The target is a DUF551 domain-containing protein with the sequence: MSGWIKCSDRLPPLAERLEAPCAVGERVIPPLNRSVEVIVFSNGGVFSTTVEWFDGEETPTSSITHWMPLPAPPTE

The starting design is an 87-residue minibinder with the sequence: NSSSSMSAAELEKQIQLLVMRMVRDFLEEIKKSPRAQRELIAALAEIFDEADRRREEAGEDEREEVLREVAAVVEEKKQELRRKLAQ

Structure prediction before any mutation:
């Protein structure tokens, strides 16, 4: 492992779980999960963002495939 | 083109994502106000009705356009809801 974590192996730590207030007509909307900010690999690019996934799913809502924790801020 | 084709399931997922982001935008207001919650739910129902009409009319190659159109509908409904709740 080169420091990258596959989203398919383990999603980033959960920061927020958003539930719809109730069903909308006959439609039940699954909760939307959002991670802490992490470094991601998506479509050949590397940048930081939060990862989102619908509850019960193992993959992000986006093309993000890998993540790793943000480095600690510098002390100076 | 085939590299940007979107499945029907992926379109539904992306519409659900737009809707949930709208819920997030009004979360604090709906926690405080049953009226705000009722208005949000009504707005979401209208969004889904519009999305359903556009999806039913669209071919496979038009799904990305449908998503863009639904995103615009969501933004319109957000502005309408903000106006209603400000009164």
């Amino acid at each position: 492992m080169s420091g990258w974590i596959k989203c398919s192996d383990r999603l980033p730590p959960l920061a927020e779980r958003l539930e719809a207030p109730c069903a909308v007509g006959e439609r039940v909307i699954p909760p939307l999960n959002r991670s802490v900010e992490v470094i991601v690999f998506s479509n050949g690019g590397v940048f930081s963002t939060t990862v989102e996934w619908f509850d019960g799913e193992e993959t992000p809502t986006s093309s993000i495939t890998h993540w790793m924790p943000l480095p600690a801020p510098p002390t100076e | 083109n085939s590299s940007s084709s979107m499945s029907a399931a992926e379109l539904e997922k992306q519409i659900q994502l737009l809707v949930m982001r709208m819920v997030r935008d009004f979360l604090e207001e709906i926690k405080k106000s049953p009226r705000a919650q009722r208005e949000l739910i009504a707005a979401l129902a209208e969004i889904f009705d519009e999305a359903d009409r556009r999806r039913e009319e669209a071919g496979e190659d038009e799904r990305e356009e449908v998503l863009r159109e639904v995103a615009a509908v969501v933004e319109e409904k957000k502005q309408e809801l903000r106006r209603k709740l400000a009164q």

The site on the target spans strands and loops. It combines nonpolar residues, including Leu18, Pro21, Val24, Ile29, Leu32 and Phe54, with the charged Glu16, Arg27, Arg34, Glu52 and Glu57. The binder meets it with helices 1 and 2. All structures and outcomes here are computational predictions, untested by experiment. Each trial mutates the current lead, initially the starting design, and is compared with it.

## Trial 1: positions 40, 44 and 45

Arginine in place of Leu40, glutamate in place of Leu44 and glycine in place of Ala45 are predicted to be strongly deleterious. No reliable binding mode emerges. Leu44 normally rests against target Val24, so a charge there may be poorly tolerated, and glycine may weaken helix 2.

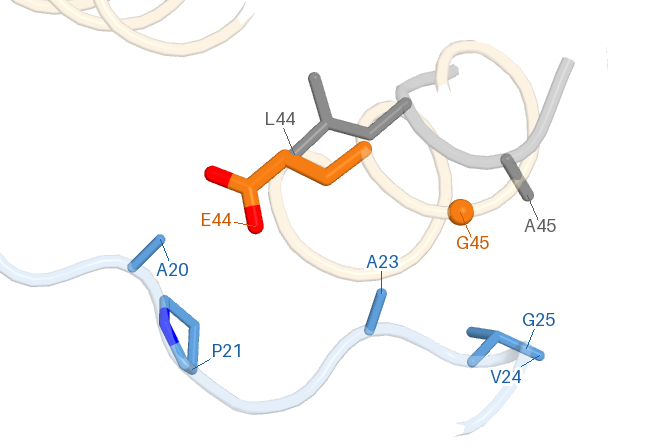
Glutamate at 44 and glycine at 45 near target Pro21 and Val24, with old side chains gray, new ones orange and target residues blue. Dashes in these pictures mark polar contacts in a single prediction; the text follows the consensus of the predictions, so the two can differ.

## Trial 2: positions 12, 20 and 48

With tryptophan in place of Glu12, arginine in place of Met20 and tyrosine in place of Phe48, predicted binding is greatly reduced. The binder's placement becomes uncertain. Plausible causes are the loss of Glu12's salt bridge to target Arg27 and a charge where Met20 lay among target Leu18, Ile29 and Leu32.

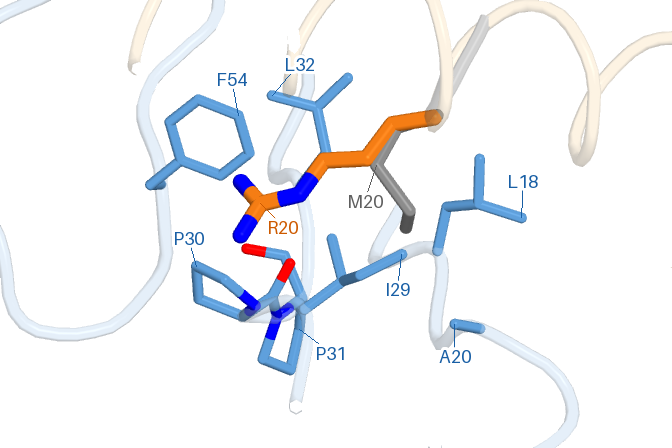
Arginine at 20, overlaid on the earlier pose, near target Leu18, Ile29 and Leu32.

## Trial 3: positions 20 and 45

Leucine in place of Met20 and tyrosine in place of Ala45 give a much poorer predicted binder. The pose shifts, and Leu20 touches target Ile29, Pro30 and Phe54, leaving Leu18, Glu19, Ala20 and Leu32. Tyr45 hydrogen-bonds to the backbone of target Gly25, but binder Lys13 and Gln14 lose their polar contacts.

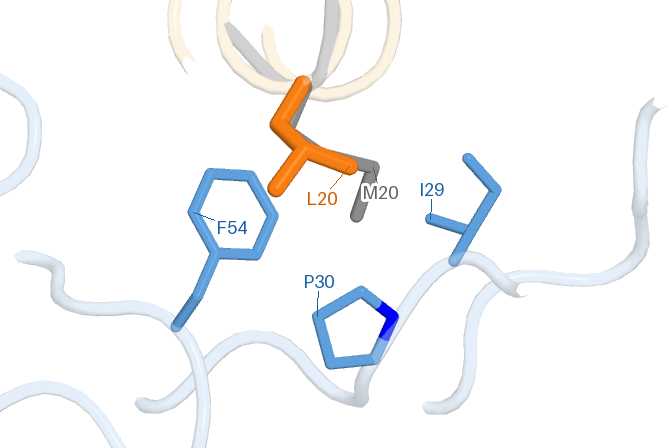
Leucine at 20 near target Ile29, Pro30 and Phe54, with the old binder overlaid on the new pose.

## Trial 4: positions 17, 20 and 40

Isoleucine in place of Leu17, phenylalanine in place of Met20 and valine in place of Leu40 make the modelled interface deteriorate sharply. No dependable pose results. Leu17 and Met20 both contact target Leu32 in the current lead, and the replacements remain nonpolar, suggesting that shape matters.

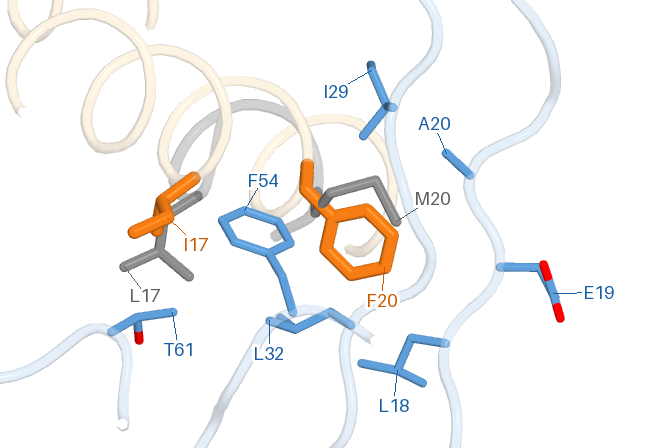
Isoleucine at 17 and phenylalanine at 20 near target Leu32 and Phe54.

## Trial 5: positions 21, 27 and 45

A variant with aspartate in place of Arg21, tyrosine in place of Leu27 and leucine in place of Ala45 is inferior by the score. Tyr27 keeps the contact with target Leu18, and Leu45 meets target Val24. The likeliest cost is Arg21's lost salt bridge to target Glu52.

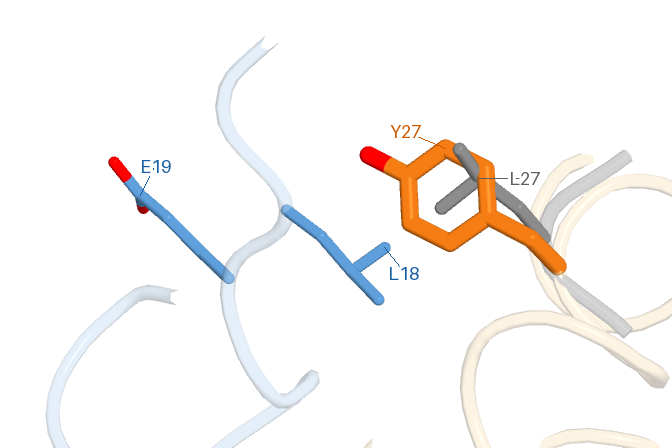
Tyrosine at 27 near target Leu18 and Glu19.

## Trial 6: positions 13, 17 and 48

Valine in place of Lys13, lysine in place of Leu17 and tyrosine in place of Phe48 greatly reduce predicted binding. The model cannot place the binder reliably. Valine cannot reproduce Lys13's salt bridge to target Glu57, and lysine probably suits target Leu32 and Phe54 less well than Leu17 does.

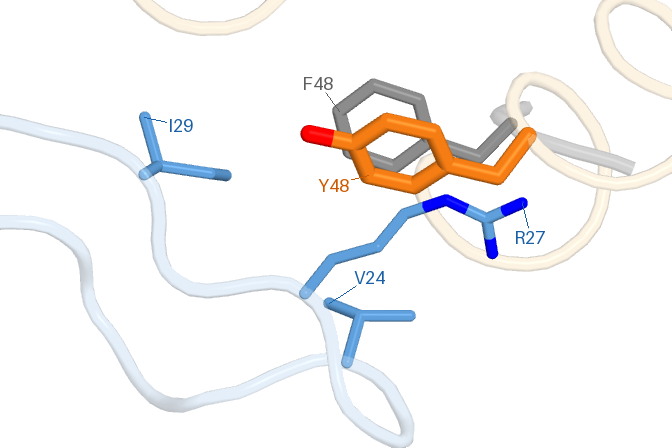
Tyrosine at 48 near target Val24, Arg27 and Ile29.

## Trial 7: positions 10 and 27

With arginine in place of both Glu10 and Leu27, the modelled interface improves. Binder position 27 trades packing against target Leu18 for a salt bridge to target Glu16, and Met20 gains contact with target Phe54. Arg10 has no stable partner, so the bridge is the more visible explanation, though neither mutation is tested alone. Both are carried forward in the current lead.

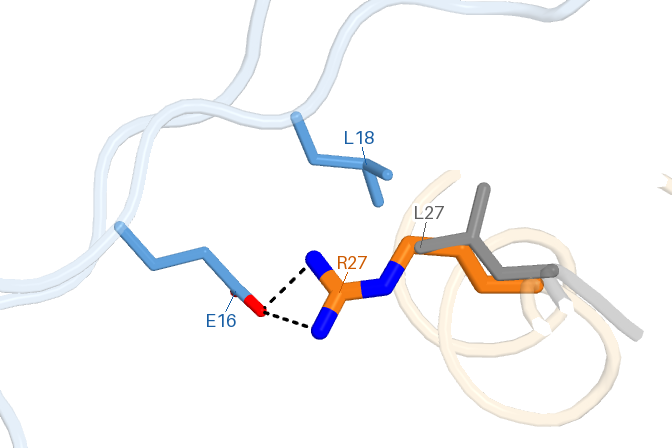
Arginine at 27 near target Glu16 and Leu18.

## Trial 8: positions 5, 55 and 64

Leucine in place of Ser5, threonine in place of Arg55 and alanine in place of Glu64 are together predicted to be neutral. Thr55 removes a positive charge near target Arg27, but Met20 loses target Phe54, perhaps offsetting that relief. Positions 5 and 64 make no lasting contact, and the current lead stays.

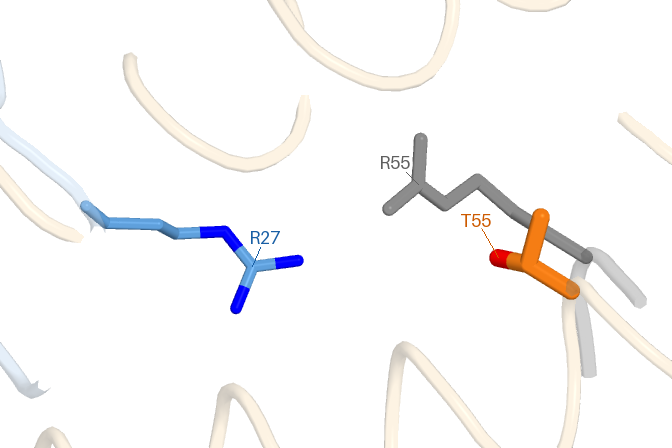
Threonine at 55 with target Arg27.

## Trial 9: positions 21, 23 and 45

Glutamine in place of Arg21, glutamate in place of Val23 and methionine in place of Ala45 yield a far poorer predicted binder. Its pose is unresolved. Losing the salt bridge to target Glu52 may contribute, as may a charge where Val23 touched target Leu18 and Pro21.

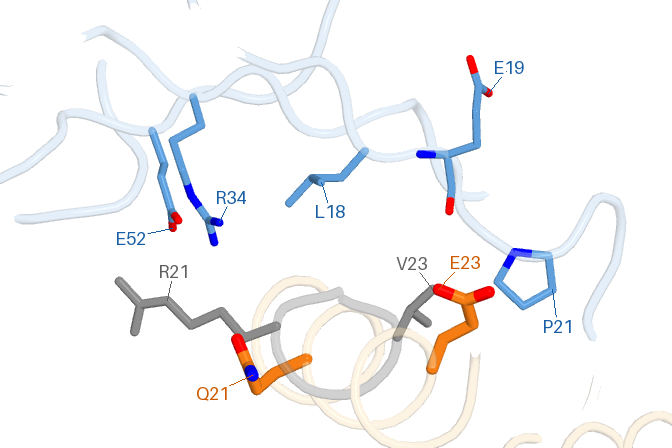
Glutamine at 21 and glutamate at 23 near target Leu18, Pro21 and Glu52.

## Trial 10: positions 20 and 41

Lysine in place of Met20 and leucine in place of Ile41 are predicted to be highly deleterious. No convincing complex forms in the model. Lysine is flexible like methionine, but its charge probably suits the nonpolar patch poorly. Reshaping Ile41's contact with target Cys22 may also matter.

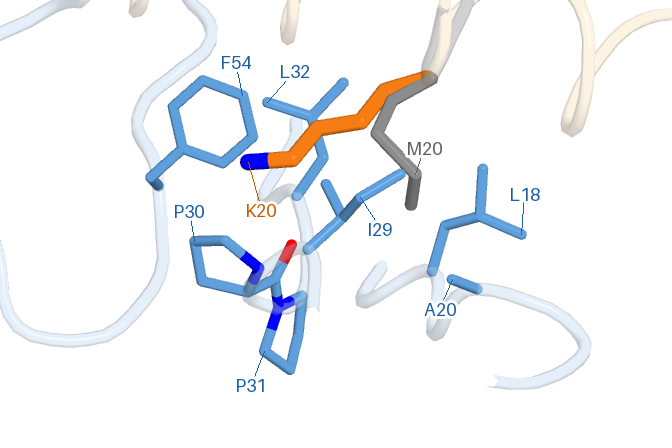
Lysine at 20, overlaid on the earlier pose, near target Leu18, Ile29 and Leu32.

## Trial 11: positions 20 and 27

With isoleucine in place of Met20 and histidine in place of binder Arg27, predicted binding is reduced. Ile20 retains much of the nonpolar packing but loses target Glu19 and Phe54. His27, shorter and mostly uncharged, gives up the bridge to target Glu16 and only grazes target Leu18.

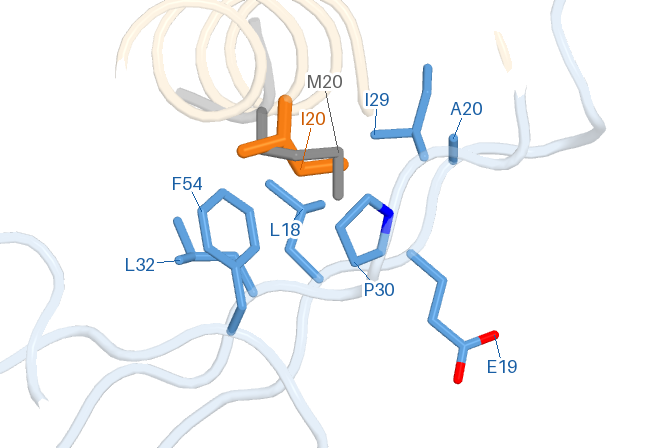
Isoleucine at 20 near target Leu18, Ile29 and Leu32.

## Trial 12: positions 44 and 48

Glutamate in place of Leu44 and tyrosine in place of Phe48 leave the design far inferior by the score. Glu44 still lies against target Val24, whereas Tyr48 loses it and keeps target Arg27 and Ile29. A carboxylate is probably a poor neighbour for valine. Binder Lys13 also loses target Phe54.

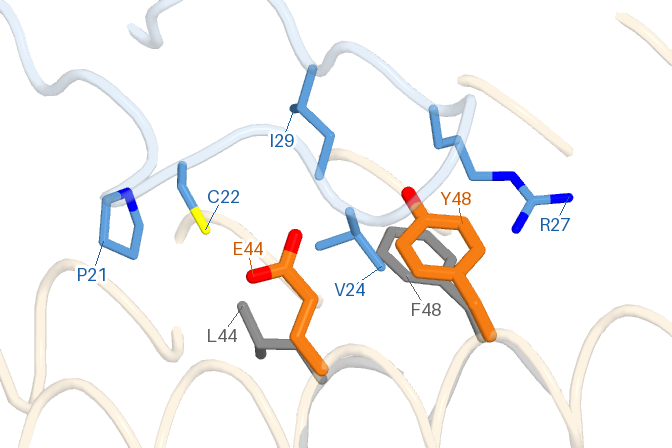
Glutamate at 44 and tyrosine at 48 near target Val24, Arg27 and Ile29.

## Trial 13: positions 45, 55 and 80

Glutamine in place of Ala45, threonine in place of Arg55 and arginine in place of Glu80 give a better predicted binder. Gln45 packs against target Val24, which alanine scarcely reached. Thr55 again removes a like charge near target Arg27, and Arg80 has no stable contact. Because Thr55 also appears in neutral trial 8, the added packing is a plausible, unproven source of the gain. All three join the current lead.

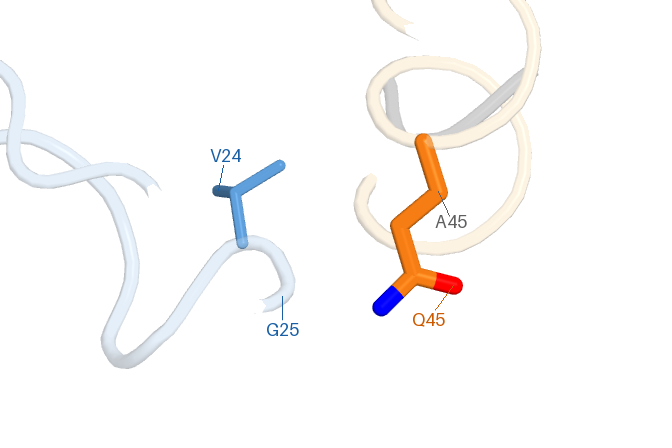
Glutamine at 45 near target Val24 and Gly25.

## Trial 14: positions 13, 20 and 21

With phenylalanine in place of Lys13, tyrosine in place of Met20 and histidine in place of Arg21, the modelled interface deteriorates severely. No trustworthy pose remains. The salt-bridge partners of target Glu57 and Glu52 are gone, and a rigid ring may fit Met20's space poorly.

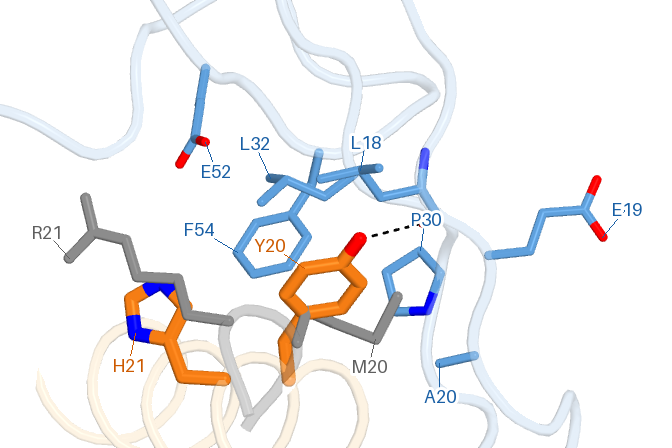
Tyrosine at 20 and histidine at 21 near target Leu32, Glu52 and Phe54.

## Trial 15: positions 24 and 48

Glutamate in place of Arg24 and leucine in place of Phe48 sharply reduce predicted binding. Glu24 pairs with target Arg34, but forfeits the bridge to target Glu52 and sits near target Glu16, apparently a poor exchange. The smaller Leu48 misses target Ile29, and Glu12 loses its bridge to target Arg27.

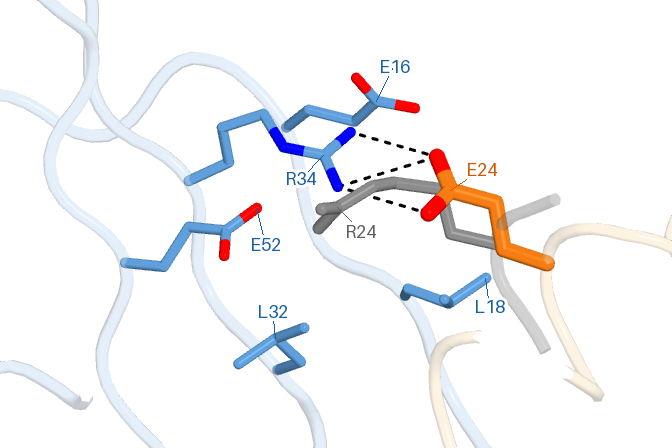
Glutamate at 24 near target Glu16, Arg34 and Glu52.

## Trial 16: positions 12, 19 and 41

Arginine in place of Glu12, serine in place of Val19 and leucine in place of Ile41 are predicted to be strongly deleterious. Leu41 sits more firmly against target Pro21 and Cys22. That seems insufficient to offset losing Glu12's bridge to target Arg27 and Val19's light contact with target Ile29.

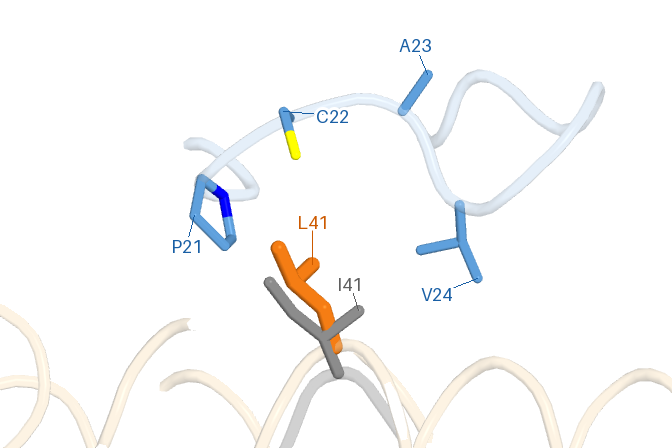
Leucine at 41 near target Pro21 and Cys22.

## Trial 17: positions 12, 20 and 21

Tyrosine in place of Glu12, phenylalanine in place of Met20 and glycine in place of Arg21 produce a much poorer predicted binder. Phe20 keeps methionine's contacts and adds target Pro31. The cost may instead lie in the lost bridges to target Arg27 and Glu52, or in glycine destabilizing helix 1.

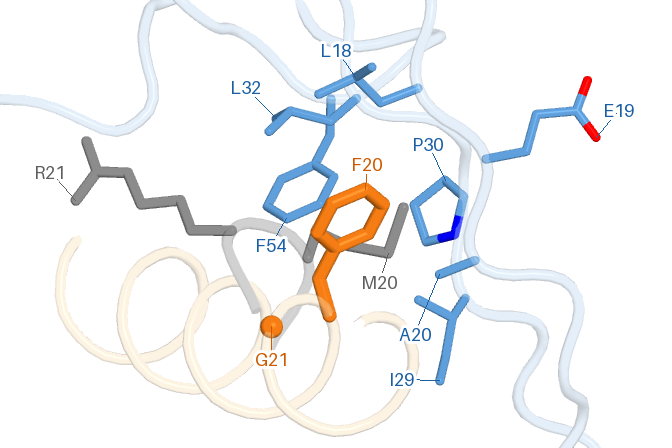
Phenylalanine at 20 and glycine at 21 near target Leu18, Leu32 and Phe54.

## Trial 18: positions 10 and 19

With glutamate in place of Arg10 and isoleucine in place of Val19, the design is far inferior by the score. Position 10 still lacks a stable partner, and Ile19, like valine, only brushes target Ile29. Leu17 loses target Glu52 and Met20 loses target Phe54, but the contacts do not readily explain so large a drop.

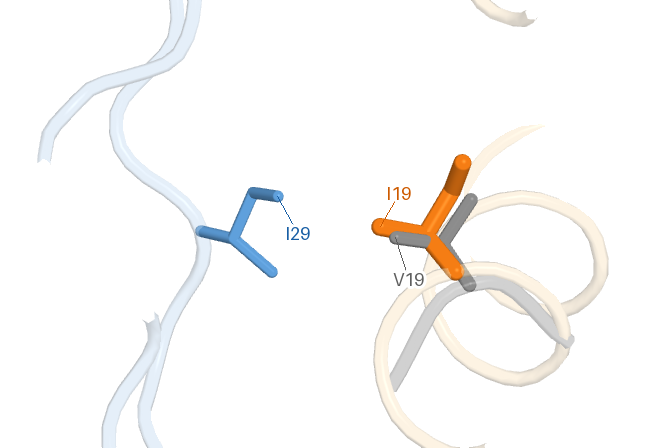
Isoleucine at 19 near target Ile29.

## Final design and target preferences

The best design comes from trial 13 and is a far better predicted binder than the start. It carries the new residues Arg10, Arg27, Gln45, Thr55 and Arg80, and its interface is modelled with confidence.

Its sequence is: NSSSSMSAARLEKQIQLLVMRMVRDFREEIKKSPRAQRELIAALQEIFDEADRRTEEAGEDEREEVLREVAAVVEEKKQRLRRKLAQ

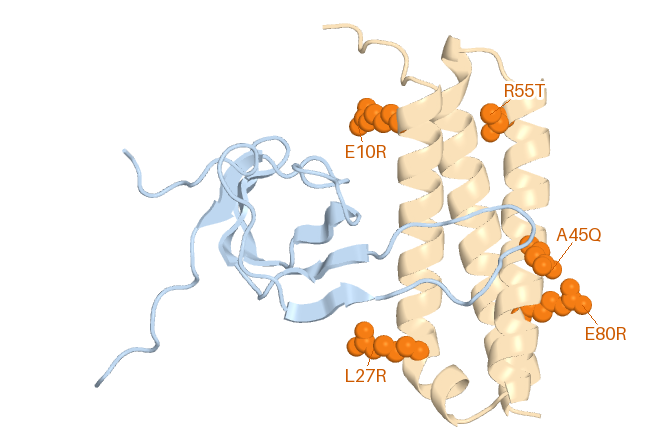
The final complex, with the target pale blue, the binder pale orange and side chains that differ from the start as orange spheres.

The predictions favor a nonpolar centre bordered by complementary charges, although individual roles are inferred because every trial combines mutations. On helix 1, Leu17, Met20 and Val23 cover the patch around target Leu18, Leu32 and Phe54. Flexible, uncharged methionine appears preferred at 20, since every variant replacing it fares worse. On helix 2, nonpolar Leu44, aromatic Phe48 and Gln45 cover target Val24.

Around this centre, the predictions favor lysine at binder position 13 for target Glu57, arginines at 21 and 24 for target Glu52, and arginine at 27 for target Glu16. Acidic residues at 12 and 52 suit target Arg27. The changes to avoid, by these predictions, are placing charges at binder positions 17, 20, 23 or 44, introducing glycine into the interface helices, and removing established salt bridges, even when packing increases elsewhere.